# Shaping a nanobody against the phosphocarrier protein HPr

A serine on a surface helix sits at the centre of this site, hydrogen-bonded to the backbone of the starting nanobody. It belongs to the target, the phosphocarrier protein HPr from Bacillota. All structures and binding effects described here are computed, and none has been measured.

Target sequence: MVSQKVRVKNPSGLHLRPAGVLCSTALQFKCRVRFTFREATVNAKSVLSVLGACVKEGDEITFECEGEDEDQALATMVKAVEEGLGEEQKN

Starting nanobody: QLQLVESGGGLVQAGGSMRLSCAASGTDFLLAMGWHRQAPGKQRELVAKIYIYGTKYDDSVKGRFTISRDNTKNTVYLQMNSLKVEDTAVYYCAAIAFEDTEKYYWGQGTQVTVSS

Residues are numbered sequentially along each chain, without an antibody numbering scheme. Substitutions are always in the binder, whose binding loops are CDR1, CDR2 and CDR3, and target residues are identified as such. Each design is made from, and compared with, the current lead: the best design up to that point.

## The loops around the target helix

What do Tyr51→His and Ile52→Leu do together in CDR2?

Prediction: Binding is much weaker. In the starting design, Tyr51 lies against target Leu27 and Gln28 and hydrogen-bonds to that leucine's backbone. Ile52 touches target Val21 and Ser24, with its backbone bonded to the serine. The variant cannot be placed reliably on HPr, and the effects of the smaller ring and the shifted branch cannot be separated.

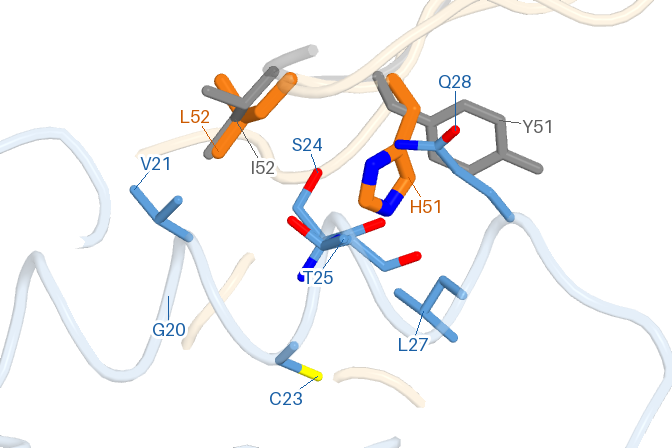
Tyr51→His and Ile52→Leu laid onto the earlier pose, with old side chains in gray, new ones in orange and target residues, including Val21, Ser24 and Leu27, in blue. These views use one predicted model apiece and draw its polar contacts as dashes; the description keeps to bonds found in a majority of the models.

How does Phe98→Leu in CDR3 fare?

Prediction: Computed affinity is far lower. The phenylalanine covers a nonpolar patch formed by target Leu16, Gly20, Val47 and Leu51. Leucine is also hydrophobic, but it yields no dependable complex, so the contacts leave the loss unexplained.

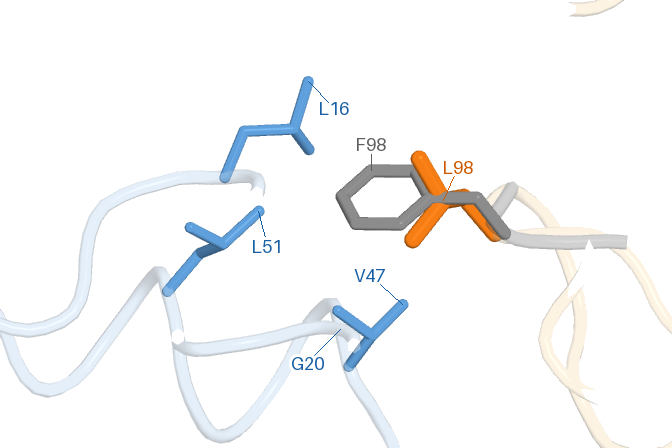
Phe98→Leu beside target Leu16, Gly20, Val47 and Leu51.

What follows from Leu31→Ser in CDR1 with Tyr51→Asn?

Prediction: Binding weakens sharply. Leu31 rests on target Gly20, Cys23 and Ser24, while Tyr51 covers the next turn of the helix. No convincing binding mode emerges, plausibly because short polar groups bury less of this surface.

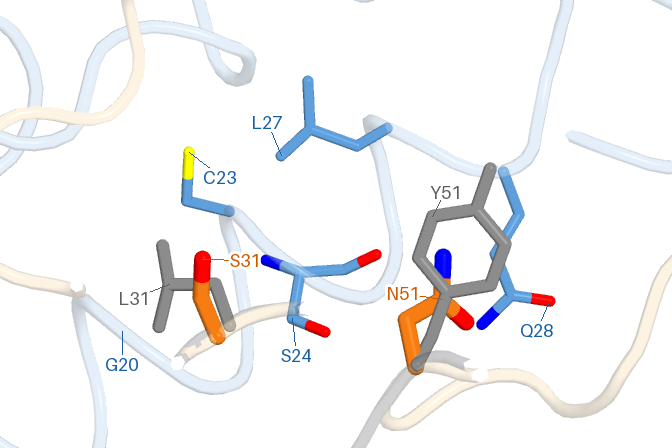
Leu31→Ser and Tyr51→Asn overlaid on the earlier pose, near target Cys23, Ser24 and Leu27.

What if Phe29→His in CDR1 accompanies Glu99→Ile in CDR3?

Prediction: Much lower affinity is expected. Phe29 leans on target Arg17 and Gly20, whereas Glu99 only grazes target Leu48. The variant's position is uncertain. Histidine may be too polar to replace the phenyl ring, though either substitution could be responsible.

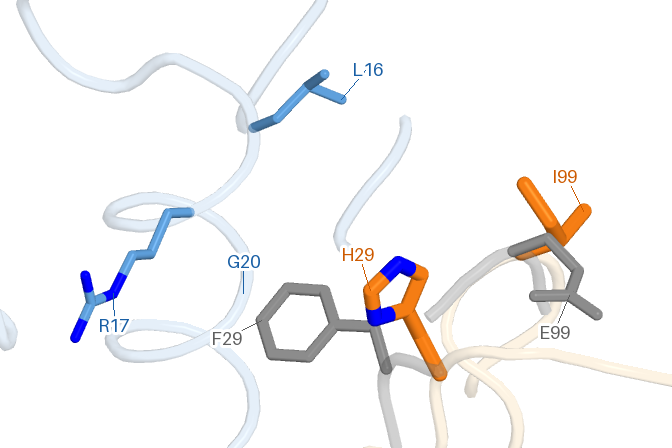
Phe29→His and Glu99→Ile with target Leu16, Arg17 and Gly20.

## CDR2 on the helix and CDR3 near target Val47

What is the effect of Tyr53→Leu in CDR2 with Phe98→Val?

Prediction: Binding is stronger, and this design becomes the current lead. Leu53 keeps the tyrosine's contact with target Val21 and its backbone hydrogen bond to target Gln28. Val98 reaches only target Val47, which binder Thr101 stops touching. These reduced contacts do not explain the gain, and neither substitution can be credited alone.

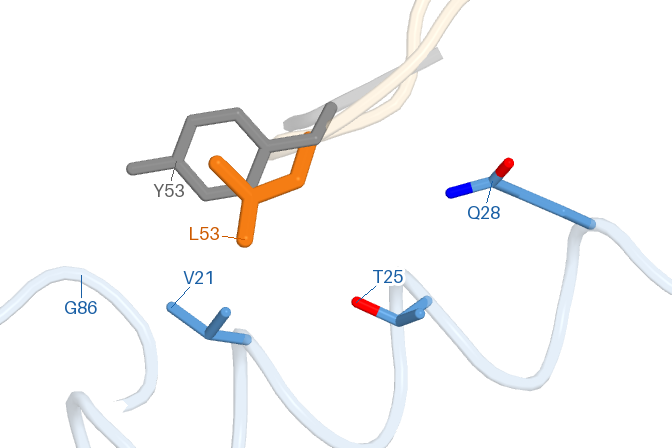
Tyr53→Leu near target Val21, Thr25 and Gln28.

How does the lead respond to Ile52→Val and Thr101→Ser?

Prediction: Modelled affinity is higher, so both substitutions are carried forward. Val52 preserves the contacts with target Val21 and Ser24. In CDR3, Thr101 touches target Leu27 and hydrogen-bonds to the backbone of target Lys45. Serine keeps that bond while also touching target Val47 and bonding to its backbone, and binder Ile96 now meets target Leu27. Trimming the side chains may let the loops settle closer.

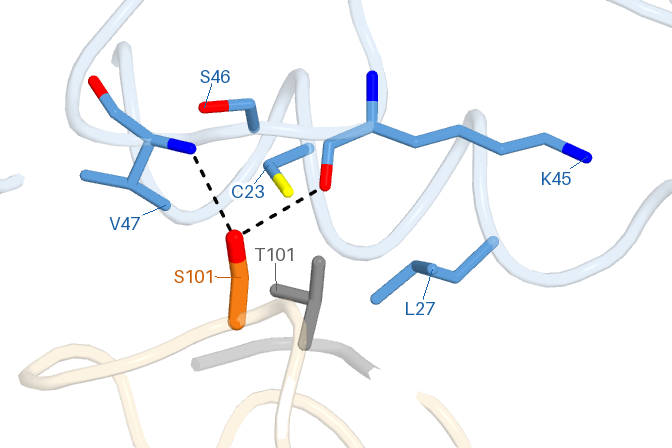
Thr101→Ser beside target Leu27, Lys45, Ser46 and Val47.

What does Ser101→Glu do on its own?

Prediction: Binding is far weaker. Glutamate touches target Ser46 and still bonds to the backbone of target Val47, but the bond to target Lys45 disappears. Ile96 also leaves target Leu27, although Leu31 gains target Val47. A long, charged side chain probably fits poorly where a small hydroxyl can tuck against the backbone.

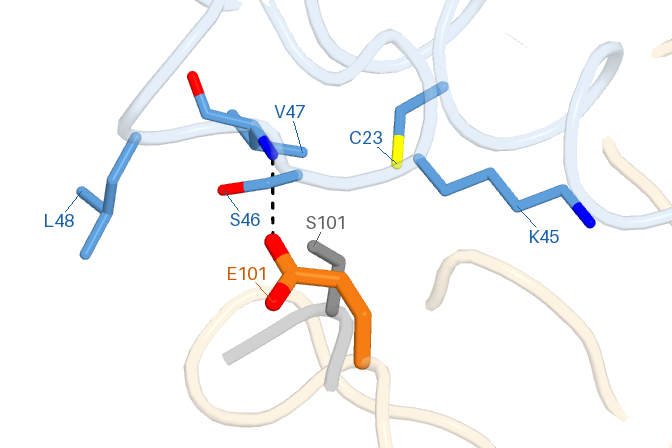
Ser101→Glu with target Lys45, Ser46 and Val47.

## The helix face around target Ser24 and Leu27

How does Leu31→Asn compare with the current lead?

Prediction: Affinity is much lower. Leu31 spans target Gly20, Cys23, Ser24 and Leu27, and its backbone bonds to the serine. Asparagine is similar in size yet gives no reliable pose, suggesting that this spot favors a nonpolar side chain over an amide.

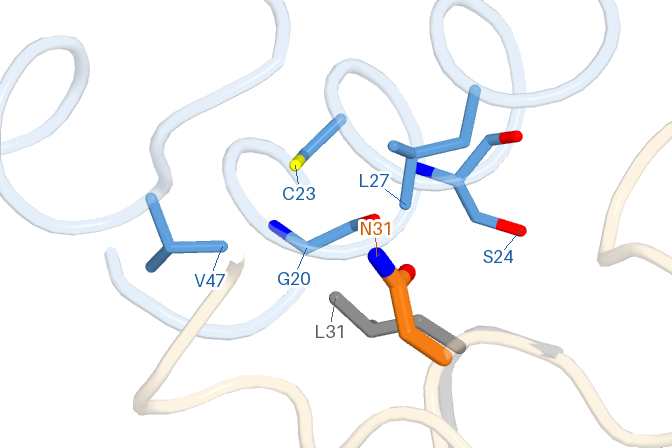
Leu31→Asn superimposed on the earlier pose, among target Gly20, Cys23, Ser24 and Leu27.

What happens with Tyr51→Leu?

Prediction: The design binds far more weakly in the model. Tyr51 lies across target Leu27 and Gln28, and with leucine there the complex is poorly defined. Hydrophobic character alone seems insufficient, so the flat ring, its hydroxyl or both may matter.

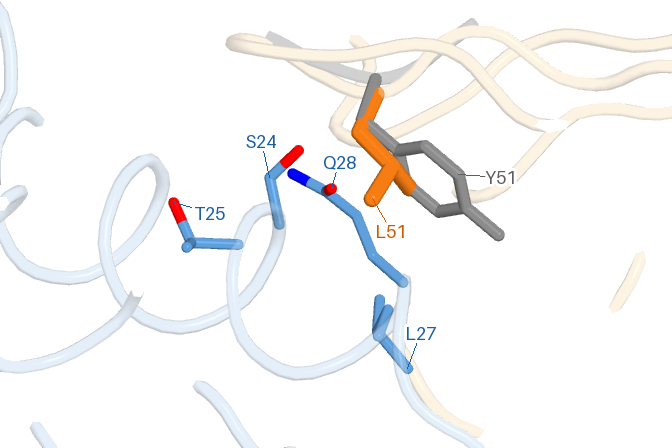
Tyr51→Leu laid onto the earlier pose beside target Leu27 and Gln28.

What comes of pairing Tyr51→Gly with Val52→Ile?

Prediction: Affinity falls steeply. Glycine removes the side chain covering target Leu27 and Gln28, while isoleucine adds bulk by target Val21 and Ser24. No trustworthy arrangement results. Earlier leads carry Ile52, which makes the missing ring the likelier cause.

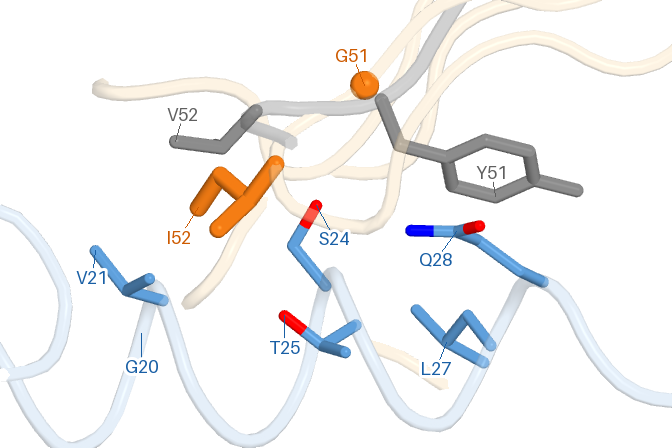
Tyr51→Gly and Val52→Ile overlaid on the earlier pose, with target Val21, Ser24, Leu27 and Gln28.

What if Val52→Ile comes with Lys103→Gly in CDR3?

Prediction: Much weaker binding is expected. Ile52 makes the same contacts as valine, and neither residue at 103 steadily touches HPr. Elsewhere, Phe29 gains target Leu16, but Leu31 loses its packing against target Ser24, and Ser101 loses both its bond and its packing with target Val47. Extra bulk at 52 or a more flexible CDR3 could cause this shift.

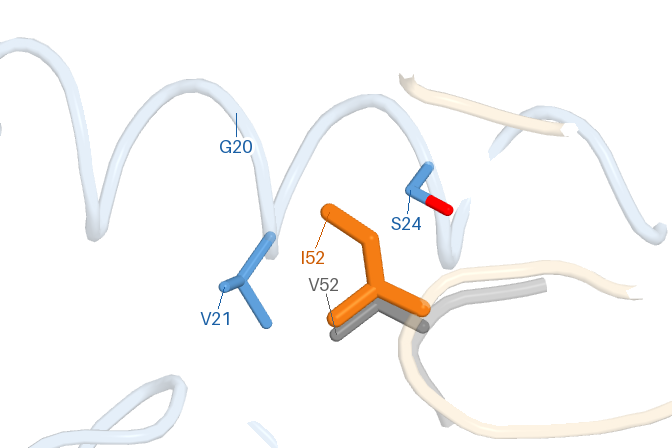
Val52→Ile against target Gly20, Val21 and Ser24.

## The target backbone from Lys45 to Val47

How do Leu31→Ser and Ser101→Trp fare together?

Prediction: Computed affinity is far lower. One substitution shortens the leucine lying on the target helix, and the other puts a bulky ring where serine bonds to target Lys45 and Val47. Either could disrupt the fit, and the new contacts cannot be assigned with confidence.

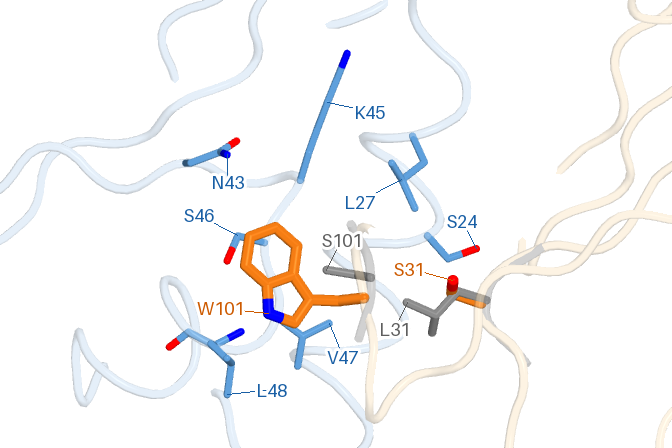
Leu31→Ser and Ser101→Trp placed on the earlier pose, near target Ser24, Leu27, Lys45 and Val47.

What is the effect of Ser101→Ile alone?

Prediction: Binding is much weaker. Isoleucine has no hydroxyl to offer the backbone of target Lys45 and Val47, and the variant finds no clear pose. Taken with the other residues tried here, this points to a preference for a small hydrogen-bonding side chain.

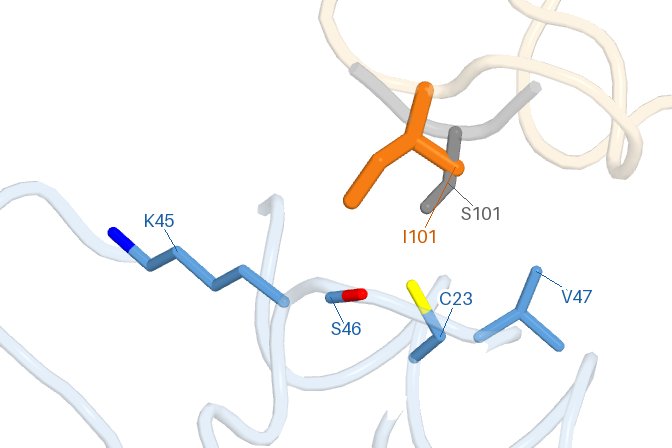
Ser101→Ile beside target Cys23, Lys45, Ser46 and Val47.

## Target Gln28, the nonpolar patch and the interface rim

What do Tyr51→Leu and Val98→Trp do in combination?

Prediction: Affinity is far below that of the current lead. The ring over target Leu27 and Gln28 is removed, and a large one replaces the valine touching target Leu16 and Val47. The resulting geometry is unreliable. Tyr51→Leu already causes a large predicted loss alone, so this says little about tryptophan.

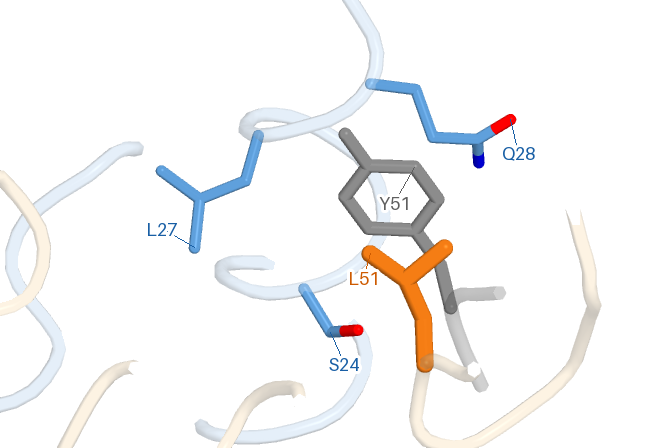
Tyr51→Leu with target Ser24, Leu27 and Gln28.

How does CDR2 respond to Tyr51→Ser with Gly54→Thr?

Prediction: Modelled binding weakens greatly. Serine is probably too short to cover target Leu27 and Gln28 as tyrosine does. Gly54 only brushes target Gln28, but threonine could restrict the loop's shape. Without a credible pose, both explanations remain open.

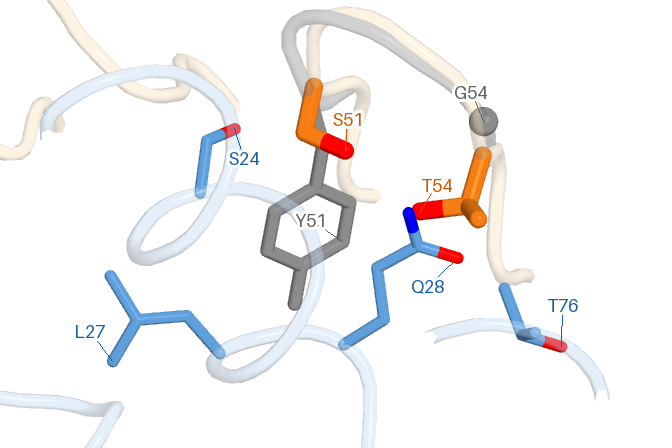
Tyr51→Ser and Gly54→Thr superimposed on the earlier pose, near target Ser24, Leu27 and Gln28.

What follows from Leu53→Ile with Val98→Phe?

Prediction: Affinity is about the same, and the current lead stays. Ile53 retains the contact with target Val21 and the backbone bond to target Gln28. Phe98 touches target Leu16 and Val47, as valine does, and adds target Gly20. Both substitutions may be neutral, or their effects may cancel.

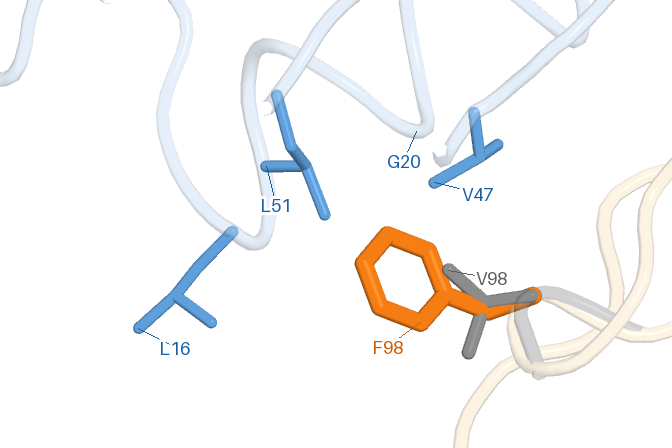
Val98→Phe among target Leu16, Gly20, Val47 and Leu51.

What happens when Leu31→Tyr joins Tyr51→Thr?

Prediction: Far weaker binding results. Tyrosine may crowd the space that leucine fills by target Gly20 and Cys23, while threonine offers less cover for target Leu27 and Gln28. The variant has no well-defined placement to distinguish these effects.

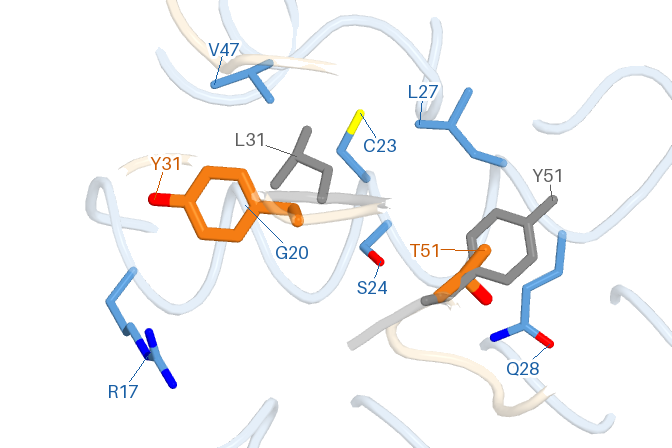
Leu31→Tyr and Tyr51→Thr overlaid on the earlier pose, with target Gly20, Cys23, Leu27 and Gln28.

What does Tyr104→Glu do in CDR3?

Prediction: Affinity is higher, and this design becomes the current lead. Neither tyrosine nor glutamate makes lasting contact with HPr, but nearby Glu102 now rests against target Ser46. The benefit may therefore be indirect, arising from a change in the loop's shape or charge.

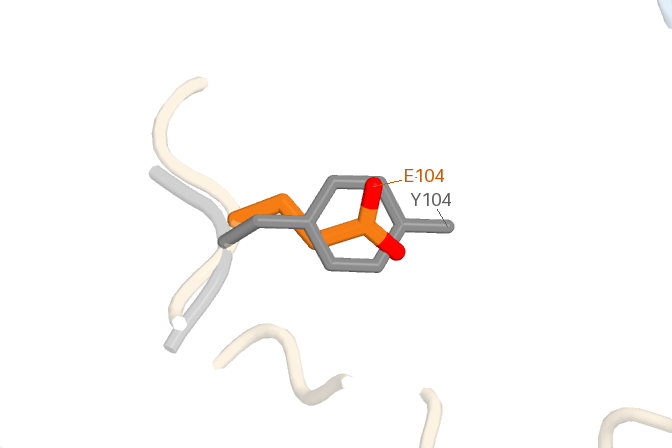
Tyr104→Glu, with no target residue close enough to be drawn.

## The whole interface

The best design overall carries Ile52→Val, Tyr53→Leu, Phe98→Val, Thr101→Ser and Tyr104→Glu. Its predicted binding is much stronger than that of the starting nanobody, and its interface is modelled with confidence.

Final nanobody: QLQLVESGGGLVQAGGSMRLSCAASGTDFLLAMGWHRQAPGKQRELVAKIYVLGTKYDDSVKGRFTISRDNTKNTVYLQMNSLKVEDTAVYYCAAIAVEDSEKEYWGQGTQVTVSS

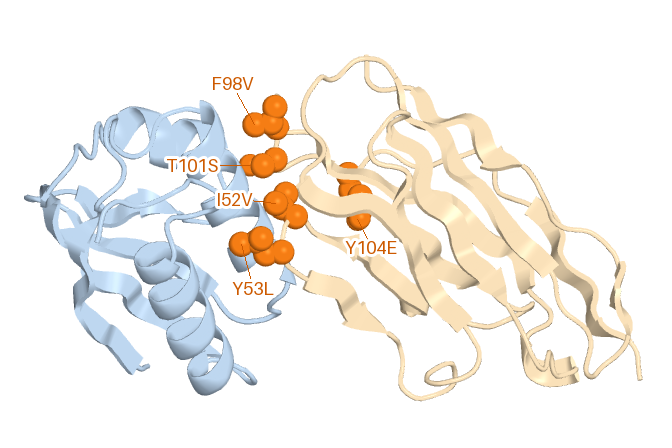
The final complex, with the target in pale blue, the binder in pale orange and side chains that differ from the start as orange spheres.

Along the target helix, the predictions favor nonpolar and aromatic side chains of particular shapes. Leu31 covers the stretch from target Gly20 to Leu27, and Tyr51 lies over target Leu27 and Gln28. Every design that replaces either has much lower predicted affinity. Phe29 meets target Arg17 and Gly20, although its importance is never tested alone. Aliphatic Val52 and Leu53 sit against target Val21, the backbones of Leu31 and Val52 bond to target Ser24, and Lys56 bonds to the backbone of target Gln28.

In CDR3, the predictions favor a small hydroxyl side chain at 101, where serine reaches the backbone of target Lys45 and Val47. Ile96 on target Leu27 and Glu102 on target Ser46 extend this surface. Position 98 accepts valine or phenylalanine against target Leu16 and Val47, but the loss with leucine warns against treating hydrophobic residues as interchangeable. Glutamate is preferred to tyrosine at 104, outside the direct contacts.

The predictions argue against polar residues at 31, giving up the tyrosine at 51, and bulky or charged side chains at 101.